# Designing Against a Tryptophan, an Arginine and a Run of Prolines

Our target was a CGNR zinc finger domain-containing protein from Actinomycetes, and the site on it posed a mixed chemical problem. Two helices offered a broad aromatic ring, a couple of positive charges and some greasy surface. The loops beside them offered prolines, a glycine and histidines: stiff, uneven ground with exposed backbone. A binder here had to satisfy charge and grease side by side. The binder was a 67-residue miniprotein with four strands and a helix.

Everything reported here about structure and binding was computed; none of it was measured at the bench.

Target sequence: MVVRSAAPGRLELVRSFLNTWRLPHDTRVPEDRLPDLVANPWEWRKVLPGVPHGHRRELDELTELRTALRHTLGIQAPYELRDWLDRHPVLVTIGEEQPIEHRPRDPGAAAALLALVVDGVAQRRWARLKACPDCKHVFYDHSRNGTRTWCGMYANQPGGRACGSIAKVRAYRERKRDQPSTADS

Starting binder sequence: MWVSIYPAPPGDDGRRRYDVQIYLPGLSARDRLRAALDTLREIFPNVRILRSDSDINSVLFSIAVDN

On the target, the helices contributed R10, L13, P41, W42 and R45, and the loops contributed P49, G50, V51, P52, H53, H55 and P107. At each step we made one swap, or a pair, in the working design and compared the result with it.

## V59Y

The first swap put a tyrosine in place of V59, on the binder's strand 4. What did V59 touch? We could not say, because the model gave no trustworthy placement of the starting binder on the target.

What happened to predicted binding with V59Y was that it went down. Y59 had no reliable placement either, so the contacts offered no explanation. The starting design remained the working design.

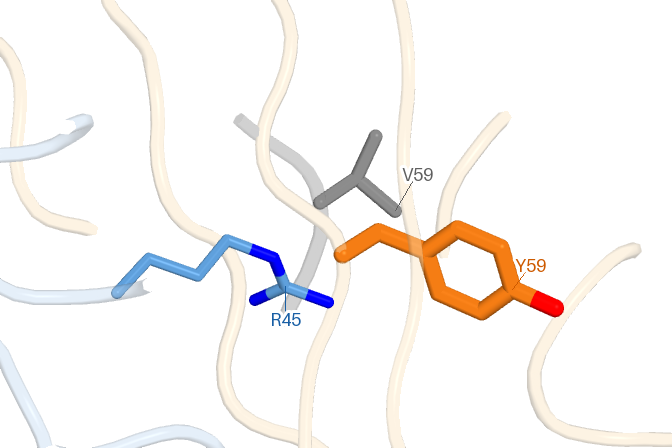
Close-up of V59Y, with the old side chain in gray, the new one in orange and the target's R45 in blue. Only one of the repeated predictions is pictured each time, with dashes for its possible hydrogen bonds; some don't hold up in repeat predictions, and the text doesn't count them.

## Y6V/L60I

Next came two swaps together: Y6V on strand 1 and L60I on strand 4. Both trimmed or reshaped greasy side chains, and the old contacts of both were still unknown for want of a dependable pose.

Y6V/L60I likely disfavored complex formation, according to the prediction. The new pair had no dependable pose, so we could neither name a cause nor divide the blame. The working design was unchanged.

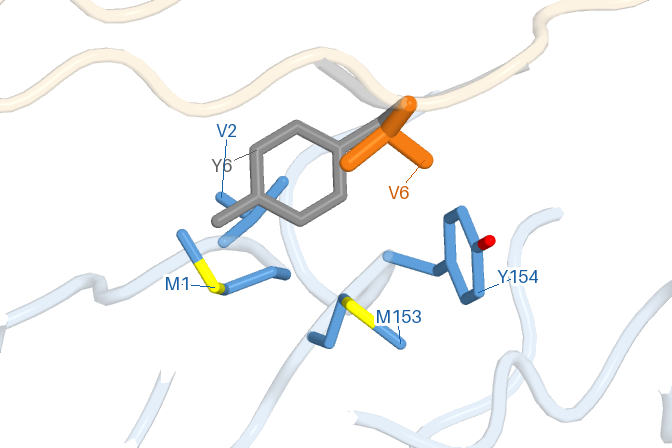
Close-up of Y6V, with the old binder laid onto the new pose and the target's M1, V2, M153 and Y154 drawn.

## Q21E

This step turned Q21, on strand 2, into glutamate. The two side chains are close in size, but glutamate carries a negative charge. Again, the old contacts could not be read.

Q21E was predicted to be favorable for binding, and by a large margin. Now there was a pose to read: E21 formed a salt bridge with the target's R45, and its side chain hydrogen-bonded to the backbone of H53. The likely reason is the new negative charge meeting a positive one. Q21E was carried forward.

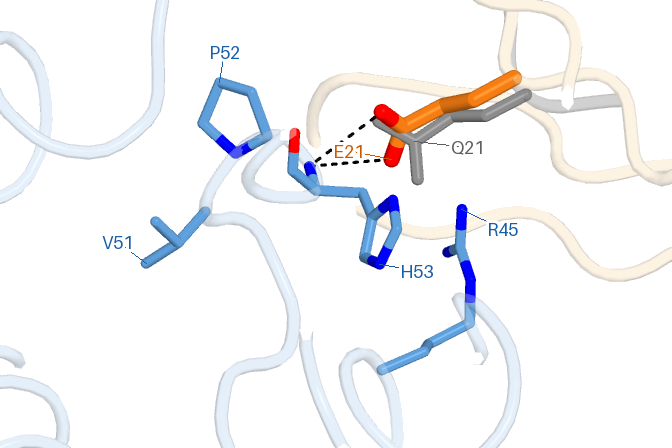
Close-up of Q21E, with the target's R45, V51, P52 and H53 drawn.

## R34D

R34 sat on the binder's helix and had no lasting contact with the target. The swap to aspartate reversed its charge.

R34D was tested in the model, and it came out about level with the running best. D34 had no lasting contact either, which probably explains why even a charge reversal mattered so little. The working design kept R34.

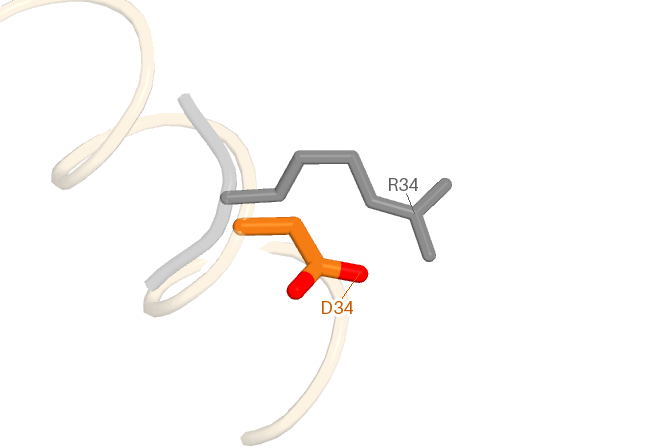
Close-up of R34D, where no target residue is close enough to be drawn.

## S62P

S62, on strand 4, rested against the target's W42. The swap made it proline.

It was S62P that was being evaluated, and the resulting binder was predicted to be a far looser binder of the target than the running best. The confident pose was gone, so P62 had no contacts we could trust. Proline lacks the backbone N–H that strands use for pairing, so the strand itself may have suffered. S62 stayed.

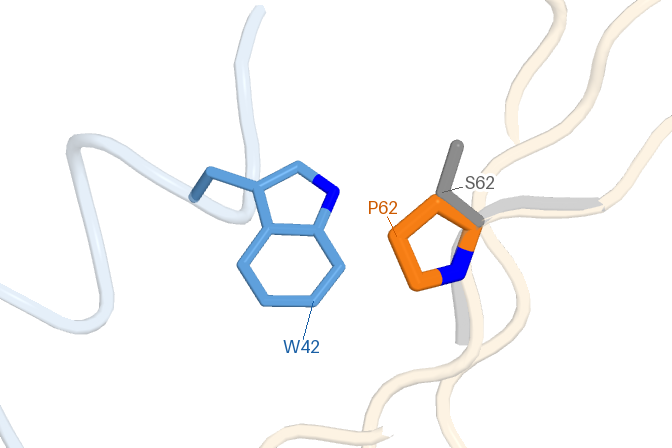
Close-up of S62P, with the variant laid onto the earlier design's pose and the target's W42 drawn.

## Y23L/R51E

Two swaps again. Y23, on strand 2, lay against the target's P52, and R51, on strand 3, lay against W42. Y23L gave up an aromatic ring for a smaller greasy chain; R51E turned a positive charge negative.

What happened to predicted binding with Y23L/R51E was that it went down, and steeply. Neither new residue had a reliable placement. Losing the ring, reversing the charge, or both could be responsible, and this step could not separate them. The working design kept Y23 and R51.

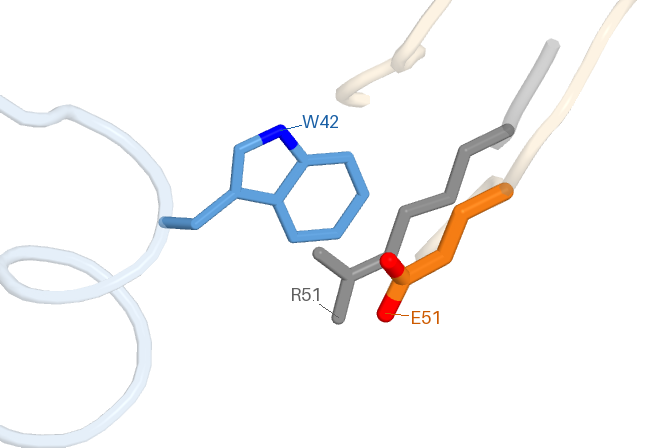
Close-up of R51E, with the target's W42 drawn.

## E21L

Back to position 21, where E21 held its salt bridge to R45 and its hydrogen bond to the backbone of H53. Leucine is roughly similar in size, but greasy and uncharged.

E21L likely disfavored complex formation, and the predicted loss was large. L21 came with no confident placement. Leucine's side chain can make neither a salt bridge nor a hydrogen bond, which probably accounts for much of the damage. E21 stayed.

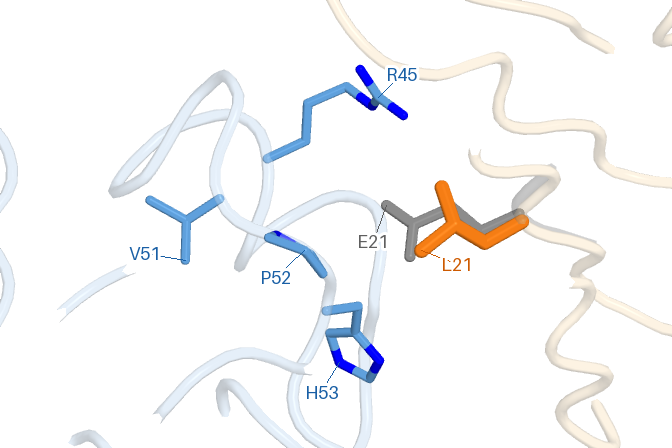
Close-up of E21L, with the target's R45, V51, P52 and H53 drawn.

## D55S

D55, on strand 3, was busy: it lay against R45, formed a salt bridge with it, and hydrogen-bonded through its side chain to the backbone of G50. The swap was to serine, smaller and neutral.

D55S was predicted to be strongly unfavorable for binding. The model lost its confident pose, so S55 had no contacts to report. Serine can still hydrogen-bond, but it has no charge to offer R45, and that is the likeliest weakness. D55 stayed.

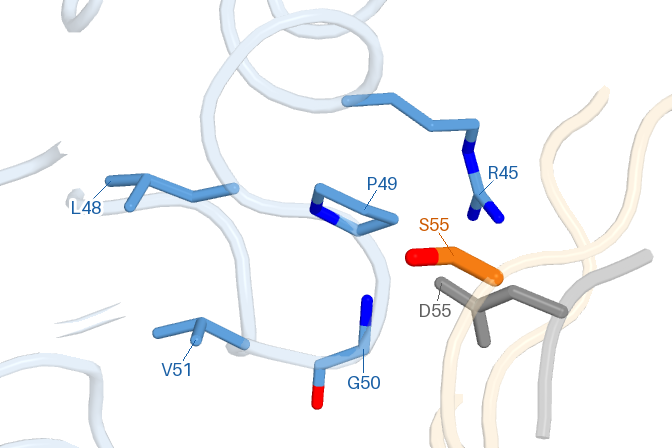
Close-up of D55S, with the variant laid onto the earlier design's pose and the target's R45, L48, P49, G50 and V51 drawn.

## I56F

I56 sat in a loop just after strand 3 and only grazed the target's R10 and G50. Phenylalanine kept the position greasy while adding size and an aromatic ring.

I56F was put through the same prediction, and it came out ahead of the running best. F56 now lay firmly against R10, L13 and G50. The bigger side chain probably covered more of that patch. I56F joined the working design.

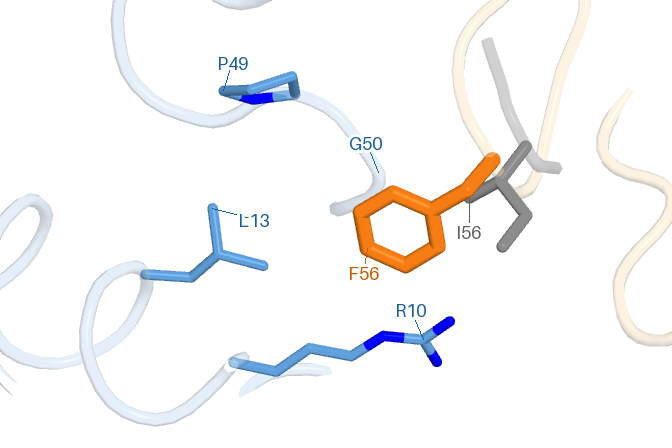
Close-up of I56F, with the target's R10, L13, P49 and G50 drawn.

## S52P

S52, on strand 3, made only a glancing contact with W42. The swap brought proline into the strand.

It was S52P that was being evaluated, and the resulting binder was predicted to be a much looser binder of the target than the running best. The binder also sat differently on the target, with the backbone of its new P52 hydrogen-bonding to the target's N145. Proline's poor fit within a strand is a plausible cause. The working design kept S52.

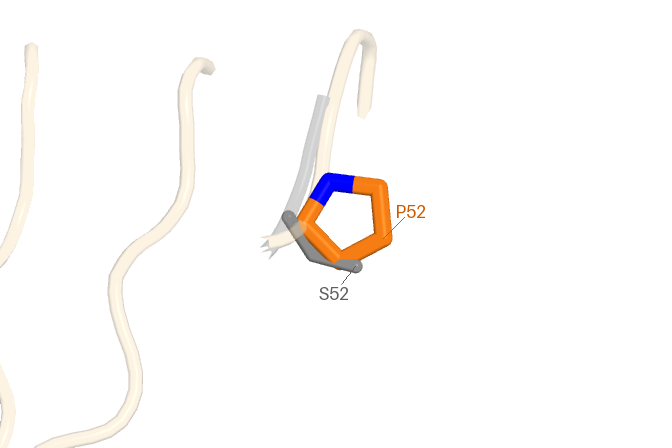
Close-up of S52P, with the old binder laid onto the new pose and no target residue close enough to be drawn.

## F61Y

F61, on strand 4, brushed W42 and little else. Tyrosine kept the ring and added a hydroxyl.

What happened to predicted binding with F61Y was that it stayed put, more or less. Y61 brushed W42 just as lightly. With the ring kept and the contact so slight, there was probably little to win or lose. F61 remained.

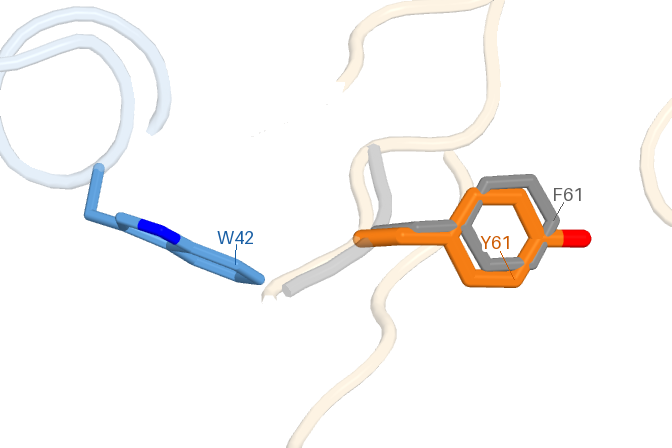
Close-up of F61Y, with the target's W42 drawn.

## E21Q

Position 21 once more. E21 still had its salt bridge to R45 and its hydrogen bond to the backbone of H53. Glutamine removed the charge and kept nearly everything else.

E21Q likely disfavored complex formation, again with a large predicted loss. Q21 kept the hydrogen bond to H53's backbone but lost the salt bridge, and elsewhere D55 gained contact with G50. With size and hydrogen bond preserved, the missing charge is the likely culprit. E21 stayed.

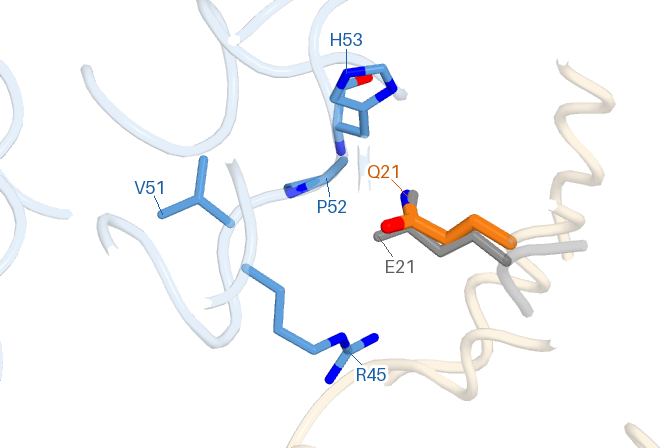
Close-up of E21Q, with the target's R45, V51, P52 and H53 drawn.

## F56D

F56 lay against R10, L13 and G50. Aspartate would put a small, charged group in that loop. An acid near R10 might sound appealing, so it was a fair question.

F56D was predicted to be strongly unfavorable for binding. D56 had no lasting contact with the target, and D55 next door lost its contact with P49. A small, charged side chain probably could not replace the greasy cover the ring had given. F56 stayed.

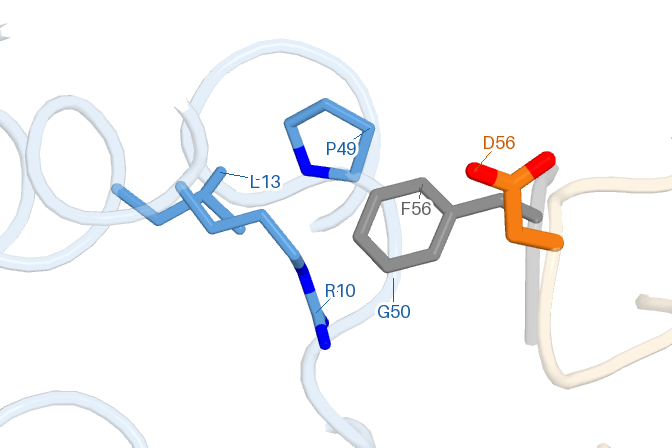
Close-up of F56D, with the target's R10, L13, P49 and G50 drawn.

## Y6L

With a pose to read, Y6 on strand 1 turned out to lie against P41, H53 and H55, and to hydrogen-bond to H53. Leucine would give up both the ring and the hydroxyl.

Y6L was the next to be modelled, and it came out ahead of the running best. Yet L6 touched only P41, so the contact list got shorter while the prediction improved. The contacts do not explain this gain. Y6L was carried forward.

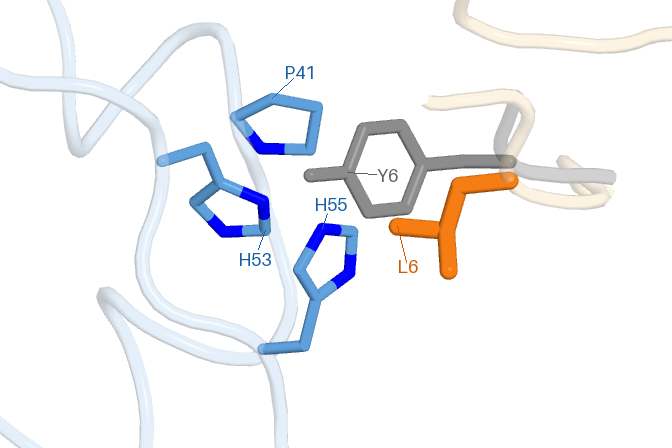
Close-up of Y6L, with the target's P41, H53 and H55 drawn.

## W2T/S62A

Two swaps together: W2T on strand 1, where W2 lay against P107, and S62A on strand 4, where S62 lay against W42. Both made the side chain smaller, the first drastically.

It was W2T/S62A that was being evaluated, and the resulting binder was predicted to be a tighter binder of the target than the running best. T2 still touched P107 and A62 still touched W42. Elsewhere, E21 gained contact with H53 and D55 with R45, while D53 lost contact with W42. Perhaps those shifts helped, but neither swap can claim the credit alone. Both were carried forward.

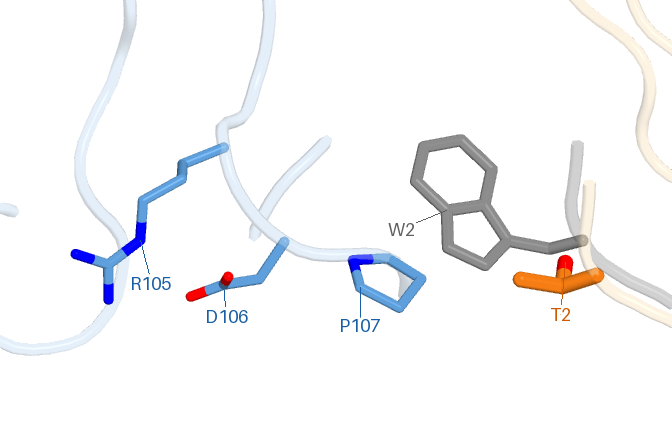
Close-up of W2T, with the target's R105, D106 and P107 drawn.

## E42A

E42 sat on the binder's helix with no lasting contact to the target. Alanine removed its charge and most of its side chain.

What happened to predicted binding with E42A was that it stayed about where it was. A42 made no lasting contact either, so the position was probably too remote to matter much. The working design kept E42.

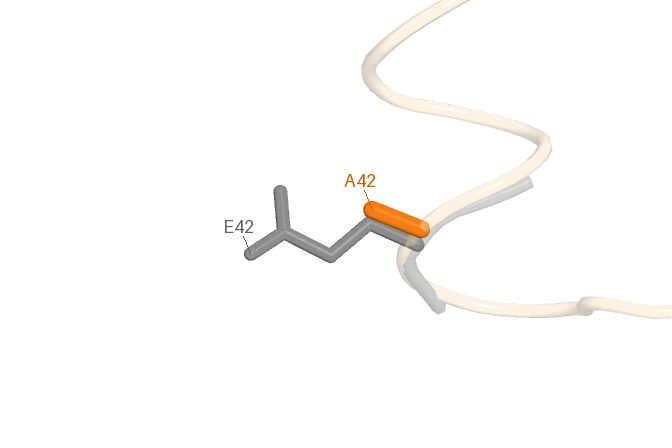
Close-up of E42A, where no target residue is close enough to be drawn.

## V47A

V47 lay in a loop and also had no lasting contact with the target. Alanine was a modest trim.

V47A likely left complex formation roughly unaffected, by the model's estimate. A47 touched nothing lasting. D55 did lose its contact with R45, without a clear cost in the prediction. V47 stayed.

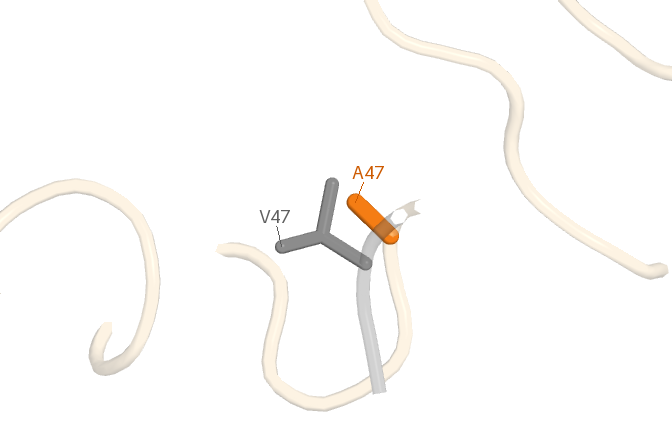
Close-up of V47A, where no target residue is close enough to be drawn.

## S54A

S54, on strand 3, just grazed R45. Alanine took away its hydroxyl.

S54A was predicted to be about neutral for binding. A54 grazed R45 in the same way, so the hydroxyl was probably contributing little. S54 stayed in the working design.

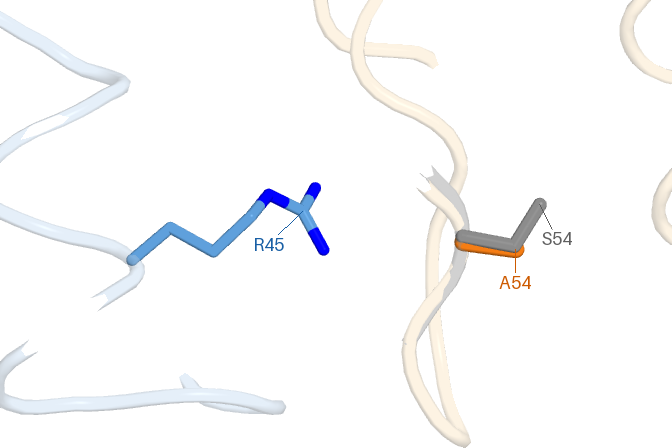
Close-up of S54A, with the target's R45 drawn.

## The design we ended with

The best design overall carried W2T, Y6L, Q21E, I56F and S62A. It was predicted to bind far better than the starting design, with a confident modelled interface.

Final binder sequence: MTVSILPAPPGDDGRRRYDVEIYLPGLSARDRLRAALDTLREIFPNVRILRSDSDFNSVLFAIAVDN

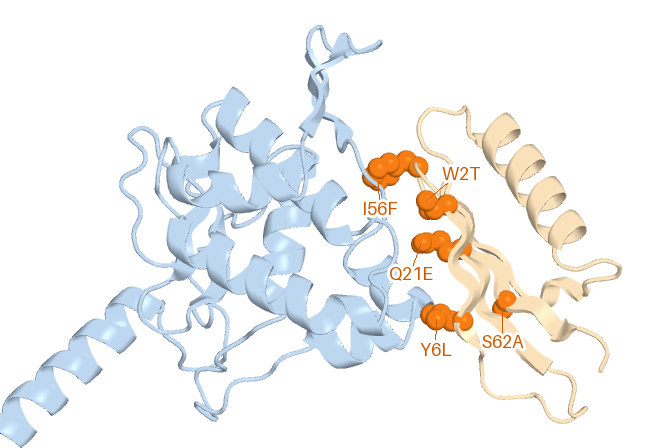
The whole final complex, with the target in pale blue, the binder in pale orange and the side chains that differ from the start as orange spheres.

## What this target wants from a binder

The predictions favor acids facing R45. In the final model, D53 and D55 formed salt bridges with it, while E21 lay against H53 and hydrogen-bonded to its backbone. Position 21 gave the clearest lesson: glutamate was favored over both glutamine and leucine, so size or hydrogen bonding alone did not suffice. At 55, serine was a poor substitute for aspartate. D53 was never swapped, so its importance is only suggested by its contacts.

Beside that charge, the predictions favor grease. Position 56 seems to want a large, greasy side chain near R10 and G50: phenylalanine did better than isoleucine, and aspartate did badly. At position 6, leucine against P41 was favored over tyrosine. Valine there was tried only alongside L60I, before any reliable pose existed, so it remains unsettled.

Around W42, small side chains at 62 looked acceptable. Alanine's advantage over serine is unproven, because it arrived with W2T, and threonine at 2 carries the same doubt. Y23 against P52 and R51 against W42 look worth keeping, though they were only ever swapped together.

What to avoid? The predictions warn against proline at 52 and 62, within the strands, and against removing the negative charge at 21 or 55. Positions 34, 42, 47, 54 and 61 tolerated the swaps tried, which makes them reasonable places to adjust other properties of the binder.